The target, a putative pre-16S rRNA nuclease from Blattabacterium: MAKILGIDYGKIITGLSITDVKQIFAFGLNAIPTKNLMNFLEYFLVYEKIEKIVVGLPKKLNNQKEILIESEIQKFINKFQMKYPKIIIERLDERFTSKMAFDTMIKLGLKKKKRRKKVILNQISATIILQSYLTKKEKKINNS

The starting design, a 64-residue minibinder: DELERFIRRGFRSLVEWFKAFPDNPRIPRALLRMAQRPLRYARDPRLRRKLRELIRRIERKLRQ

Predicted complex (target, then binder):
């Protein structure tokens, strides 16, 4: 097996998480400017074997910001898949994860000047995405 | 061995994240869930004790 990368794609900052090679745990990897995401992945993939990337699917009805972000996510995915066709990309529906509750509570309490805490929150958010994916995958294996 | 090193890195992150957000109960709840899987797989008795201690500190905070 190889590692799985988790992505919480944000307009300005993207949170990243990663698993161990046995895909048992997910922990924070980094939080980077979204404009640097492709360059970071190109550098990262030289030294790390990733078989799969899990990208959050922020599906909110009637929200124009979420529609625009999803369009940017699709553009990123298309560009990435053209360069790395062997890496599987999966989407995790965030509506049914603890991330949705987490994001709501954090947005209510986040202050602009707390940049360091904002970086940490993005790492936590990406870790929640990847842990939710691993839990879903574990249930599927146990049921077979 | 690689798994144990990964768990140690995760433990350090969990401690950092808990210290960064001591007063927000939603953050400690997320961290508590993140700590339980590593505890099941850690083999080093010192690491297991540190994970249990972290879990107890988070649980105590959540009771306040």
């Amino acid at each position: 097996m190889a590692k799985i990368l988790g992505i919480d794609y944000g307009k300005i900052i993207t949170g990243l998480s990663i698993t161990d090679v046995k895909q048992i745990f997910a922990f924070g990897l980094n939080a980077i400017p979204t404009k640097n995401l492709m360059n970071f992945l190109e550098y990262f993939l030289v030294y790390e074997k990733i078989e799969k990337i899990v990208v959050g699917l922020p599906k909110k009805l009637n929200n124009q910001k979420e529609i625009l972000i999803e369009s940017e996510i699709q553009k990123f995915i298309n560009k990435f898949q053209m360069k790395y066709p062997k890496i599987i990309i999966e989407r995790l529906d965030e509506r049914f994860t603890s991330k949705m509750a987490f994001d709501t509570m954090i947005k209510l309490g986040l202050k602009k000047k707390k940049r360091r805490k904002k970086v940490i929150l993005n790492q936590i958010s990406a870790t929640i995405i990847l842990q939710s994916y691993l839990t879903k995958k574990e249930k599927k294996i146990n049921n077979s | 061995d690689e798994l144990e090193r990964f768990i140690r890195r995760g433990f350090r992150s969990l401690v950092e994240w808990f210290k960064a957000f001591p007063d927000n109960p939603r953050i400690p709840r997320a961290l508590l869930r993140m700590a339980q899987r590593p505890l099941r797989y850690a083999r080093d008795p010192r690491l297991r004790r540190k994970l249990r201690e972290l879990i107890r500190r988070i649980e105590r905070k959540l009771r306040q």

The site ran from a target loop carrying Ile24 and Phe25, past the strand residues Phe27 and Gly28, to a helical surface that included Ile120, Leu121, Ile124 and Glu138. The binder met it with its first two helices and the loop between them. All structures and outcomes here came from computation, and none from an assay. Every mutation was in the binder, and the starting design was the first running best.

The p.Ala20Asp variant changed a first-helix alanine that hydrogen-bonded to the backbone of target Lys117. Its predicted effect, relative to the running best, was to reduce binding. The aspartate formed a salt bridge with target Arg116, but the backbone bond was gone. An exposed charge pair may have been poor compensation for the close approach that alanine allowed.

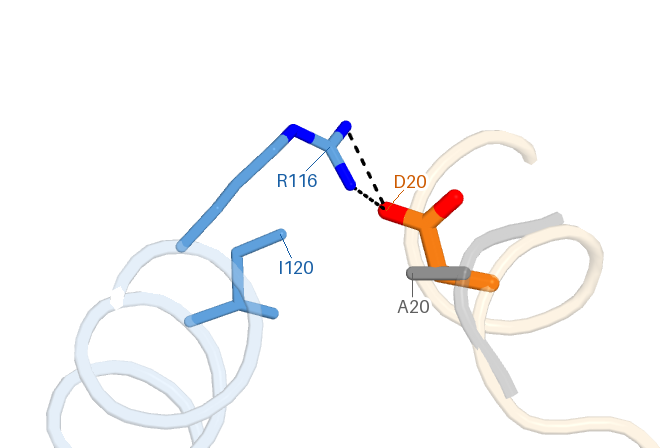
The p.Ala20Asp site near target Arg116 and Ile120, with the old side chain in gray, the new one in orange and target residues in blue. The close-ups each come from a single predicted structure, whose polar contacts are dashed; the description keeps to bonds found in a majority of the models.

In the binder's loop, p.Phe21Leu replaced a ring that rested on target Lys117, Ile120 and Leu121. This variant was predicted to associate less readily than the running best. Leucine only grazed target Phe102, Ile106 and Leu121, and several contacts shifted elsewhere. It probably lacked the reach and flat face needed to fill this spot.

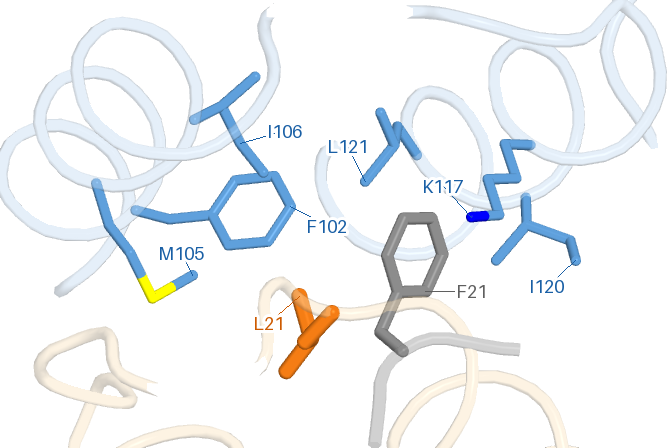
The p.Phe21Leu site with target Phe102, Ile106, Lys117, Ile120 and Leu121.

The p.Pro38Ile mutation altered a second-helix proline lying against target Phe25 and Phe27. The variant was modelled as about as effective a binder as the running best, which stayed in place. Isoleucine kept the Phe25 contact and lost Phe27, suggesting that another nonpolar side chain could stand in for proline.

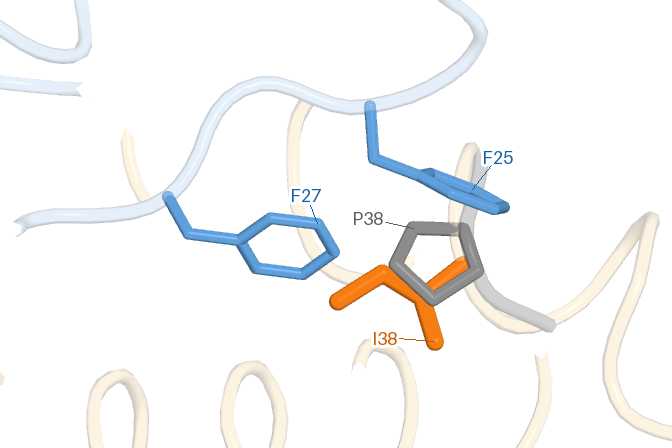
The p.Pro38Ile site beside target Phe25 and Phe27.

Back in the first helix, p.Glu16Tyr replaced a glutamate that formed a salt bridge with target Arg116. Versus the running best, it was expected to bind worse. Tyrosine lay against target Ile120 instead. The bulky ring may have fitted awkwardly at this edge, though the contacts did not settle the cause.

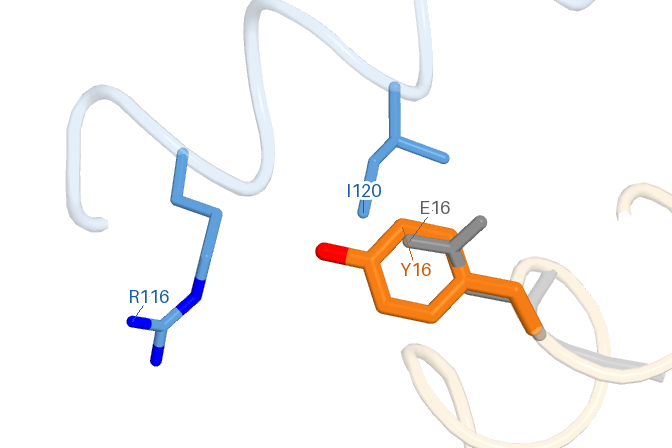
The p.Glu16Tyr site with target Arg116 and Ile120.

The p.Arg37Trp variant changed a second-helix arginine that hydrogen-bonded to the backbone of target Ile24, leaned on Phe25 and paired with Glu138. The computed effect was weaker binding than the running best. Tryptophan touched target Phe25, Gln131, Leu134 and Thr135, but made neither polar interaction. Extra packing apparently could not replace a positively charged group that served both a backbone carbonyl and a carboxylate.

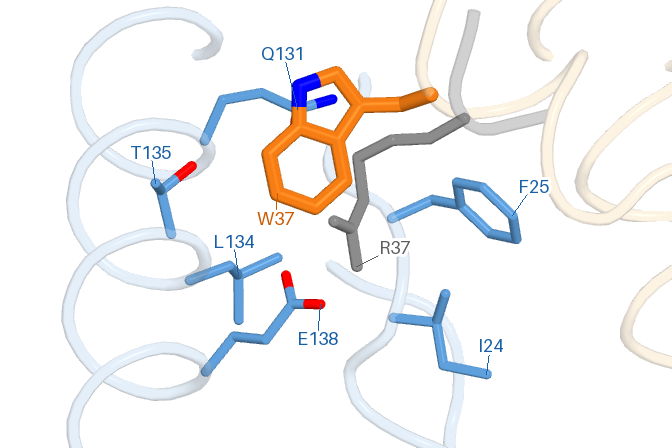
The p.Arg37Trp site among target Ile24, Phe25, Gln131, Leu134, Thr135 and Glu138.

One turn along, p.Arg40His replaced an arginine with no consistent target contact. The variant was predicted to associate about as readily as the running best and was not kept. Histidine found no steady partner either. The salt bridge from binder Glu16 to target Arg116 also disappeared, suggesting that this pair contributed little.

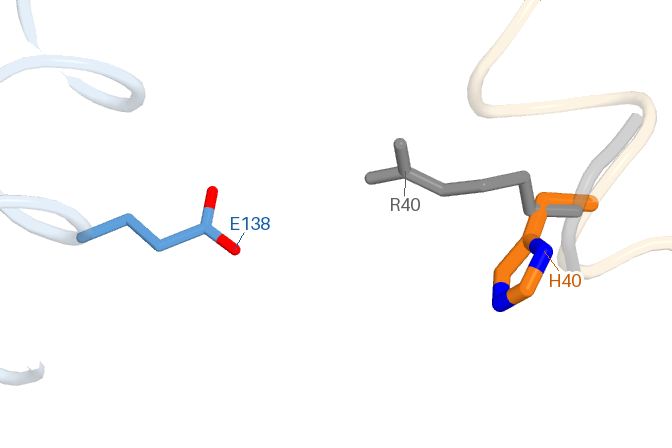
The p.Arg40His site near target Glu138.

Early in the second helix, p.Arg26His changed an arginine that lay against target Met105. It was modelled as roughly the equal of the running best in binding, and was set aside. Histidine kept the Met105 contact, which seemed not to need arginine's length or charge.

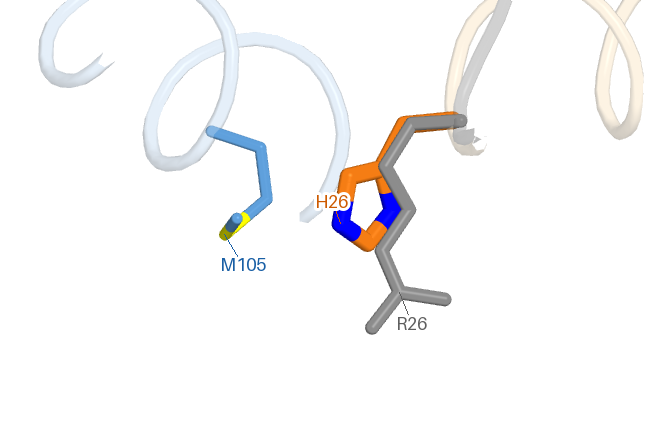
The p.Arg26His site beside target Met105.

The p.Ser13Gln mutation lengthened a first-helix residue that had no steady contact with the target. Versus the running best, it was predicted to bind better, and it was carried forward. Glutamine settled against target Gly28 and hydrogen-bonded to its backbone, although binder Leu3 and Phe6 lost some packing. Glycine leaves the main chain accessible, and the longer amide probably bridged a gap that serine could not.

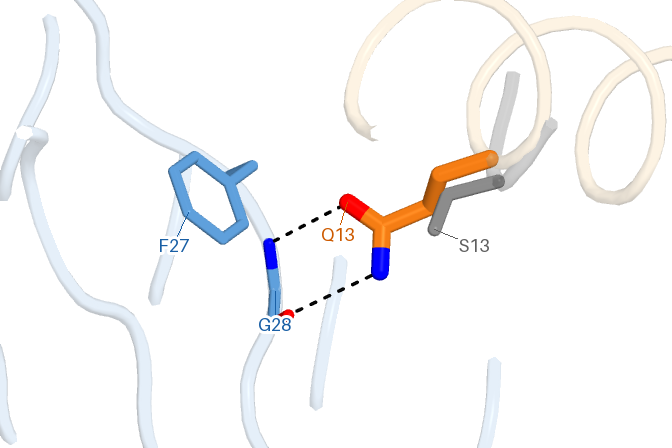
The p.Ser13Gln site with target Phe27 and Gly28.

On the new running best, p.Ile27Phe enlarged a second-helix residue nestled against target Phe102, Ile106 and Leu121. The predicted effect was to reduce binding. The ring kept target Phe102 but traded the other partners for Met105 and Ile124. It may have been too large to sit where isoleucine had.

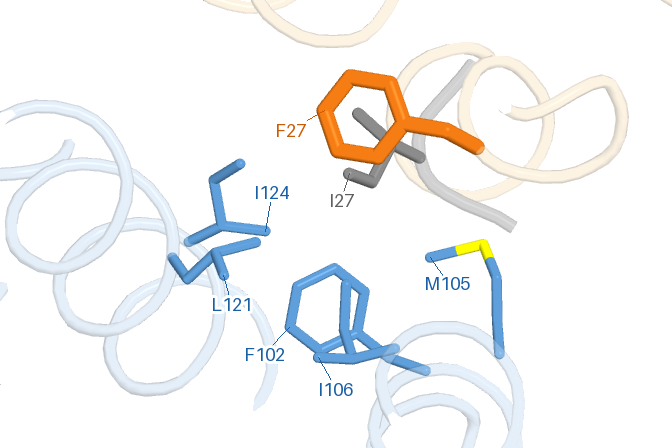
The p.Ile27Phe site among target Phe102, Met105, Ile106, Leu121 and Ile124.

The p.Phe21Trp variant enlarged the loop ring that covered target Lys117, Ile120 and Leu121. It was expected to associate less readily than the running best. Tryptophan held on to Lys117 and Leu121 but lost Ile120. With leucine also disfavored, this position seemed to depend on shape as well as hydrophobicity.

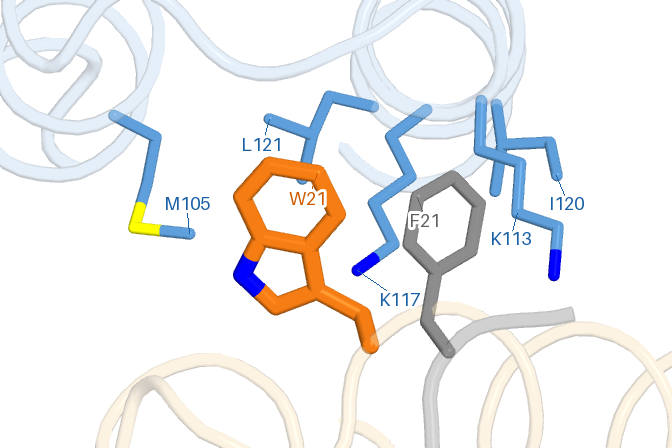
The p.Phe21Trp site with target Lys117, Ile120 and Leu121.

Near the start of the first helix, p.Leu3Phe changed a leucine that now touched only target Phe25. The variant was computed to be about as effective a binder as the running best and was not adopted. Phenylalanine reached target Lys22 and Ile24 as well, but these peripheral contacts may have been too exposed to matter.

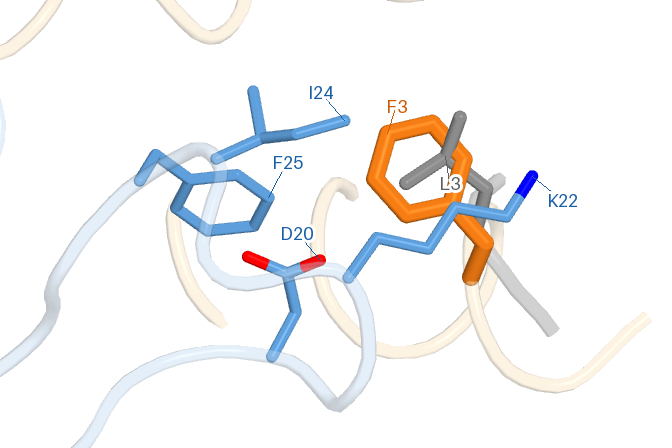
The p.Leu3Phe site beside target Asp20, Lys22, Ile24 and Phe25.

The p.Ile27Val mutation shortened the second-helix side chain touching target Phe102, Ile106 and Leu121. It was predicted to bind about as well as the running best, which was retained. Valine touched target Ile124 instead, and binder Arg33 gained a hydrogen bond to target Ser98. This position appeared to accept trimming more easily than added bulk.

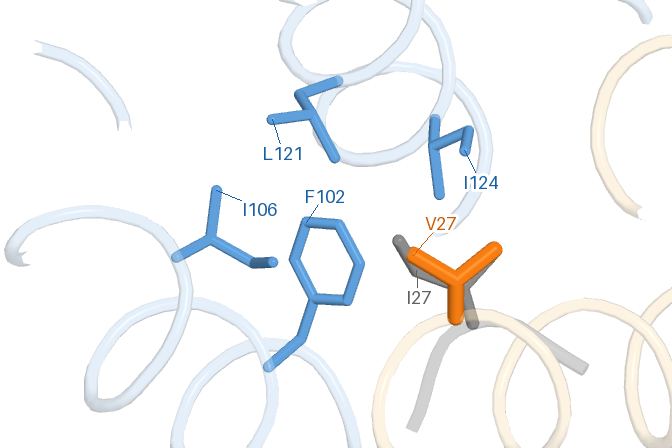
The p.Ile27Val site with target Phe102, Ile106, Leu121 and Ile124.

In the first helix, p.Ile7Ala cut back an isoleucine resting on target Phe25. Its modelled effect was to improve binding, and it became the running best, carrying Gln13 with it. Alanine still touched Phe25. Binder Glu2 gained a salt bridge with target Lys22, binder Phe6 traded target Phe27 for Val21, and binder Arg33 met target Ser98. The smaller side chain may have let the helix settle more comfortably against the target loop.

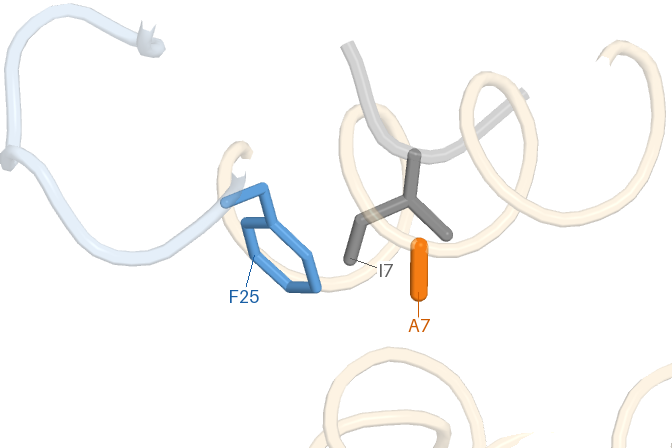
The p.Ile7Ala site beside target Phe25.

The p.Phe21Tyr variant added a hydroxyl to the loop ring lying on target Lys117, Ile120 and Leu121. It was predicted to associate about as readily as the running best, so phenylalanine stayed. Tyrosine preserved those contacts, reached target Leu110 and hydrogen-bonded to the Lys117 backbone. Unlike leucine and tryptophan, it kept the original ring shape, which probably explained the tolerance.

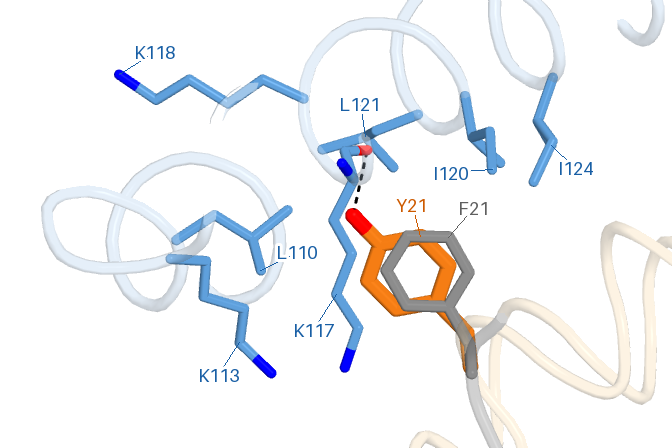
The p.Phe21Tyr site among target Leu110, Lys117, Ile120 and Leu121.

The p.Arg26Asp mutation reversed the charge of the second-helix residue lying against target Met105. The variant was modelled as a stronger binder than the running best and took its place. Aspartate sat against target Phe96 and Met100, while binder Phe6 regained target Phe27 and binder Glu16 and Ala20 met target Ile120. No salt bridge appeared at the new residue, so the contacts left the gain partly unexplained. Since histidine had made little difference, removing arginine was probably not enough. Aspartate may have stabilized the start of its helix, or suited a target rich in lysine.

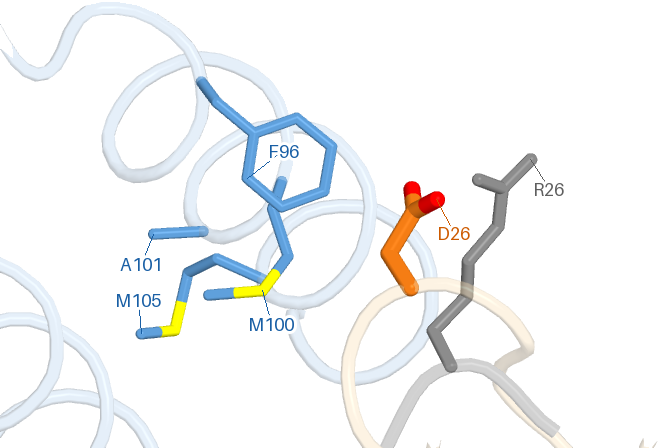
The p.Arg26Asp site with target Phe96, Met100, Ala101 and Met105.

The p.Arg37Asp variant reversed another second-helix charge. By now this arginine hydrogen-bonded to the backbones of target Ile24 and Leu134, lay against Phe25 and Leu134, and paired with Glu138. Versus the running best, the variant was predicted to bind far worse. Aspartate kept Phe25 and hydrogen-bonded to target Gln131, but the backbone bonds and salt bridge were lost, as was the bond from binder Ala20 to target Lys117. Like tryptophan, it failed to reproduce arginine's polar network, and its negative charge near Glu138 probably added to the cost.

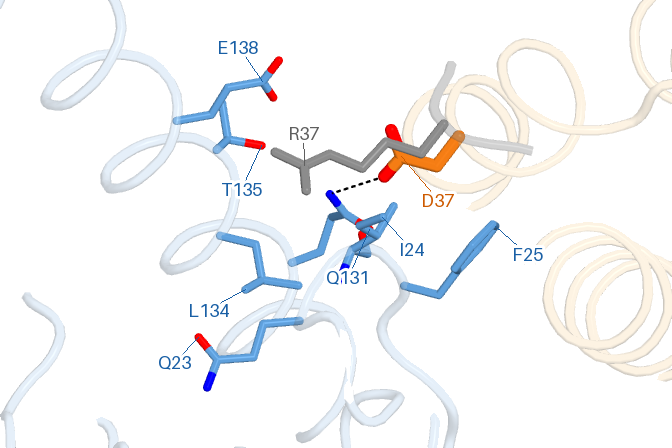
The p.Arg37Asp site among target Ile24, Phe25, Gln131, Leu134 and Glu138.

The p.Glu16Asn mutation shortened and neutralized the first-helix glutamate, which now rested on target Ile120 without a salt bridge. Its predicted effect on binding was essentially nothing, and the running best stood. Asparagine made no steady target contact. The position thus seemed to contribute little, so the earlier tyrosine had more likely suffered from its bulk than from the missing charge.

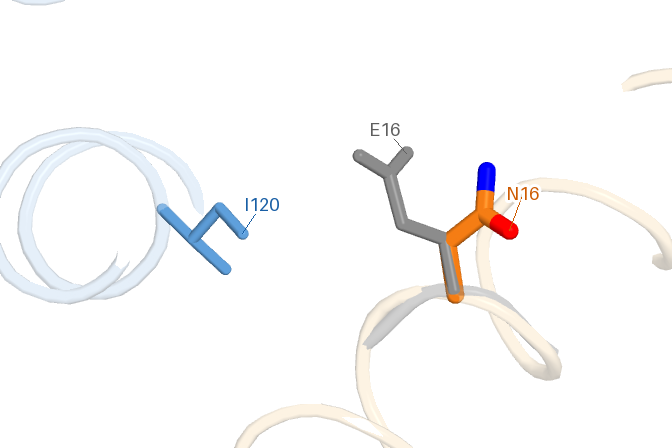
The p.Glu16Asn site near target Ile120.

The best design overall was p.Ile7Ala/p.Ser13Gln/p.Arg26Asp. It was predicted to bind far better than the starting design, with a confidently modelled interface.

Its sequence: DELERFARRGFRQLVEWFKAFPDNPDIPRALLRMAQRPLRYARDPRLRRKLRELIRRIERKLRQ

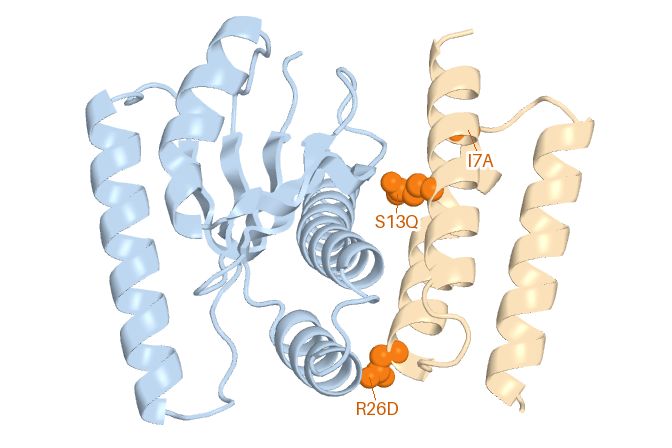
The whole final complex, with the target in pale blue, the binder in pale orange and the side chains that differ from the start as orange spheres.

The predictions favored two well-matched anchors on the binder. One was arginine at position 37, long and positive enough to reach the backbones of target Ile24 and Leu134 and the charge of Glu138. The other was phenylalanine or tyrosine at position 21, over target Lys117, Ile120 and Leu121. Binder Phe6, Trp17, Met34 and Tyr41 supplied further packing, but were never mutated, so their importance went untested.

Around these anchors, the predictions favored glutamine at binder position 13 for the backbone of target Gly28, alanine at 7 against target Phe25, and aspartate at 26 beside target Phe96 and Met100. They also favored keeping alanine at 20 and a modest branched side chain at 27, while positions 3, 38 and 40 tolerated the substitutions tried. The changes to avoid were replacing Arg37, especially with an acid, putting leucine or tryptophan at 21 or aspartate at 20, and adding large aromatic rings at 16 or 27.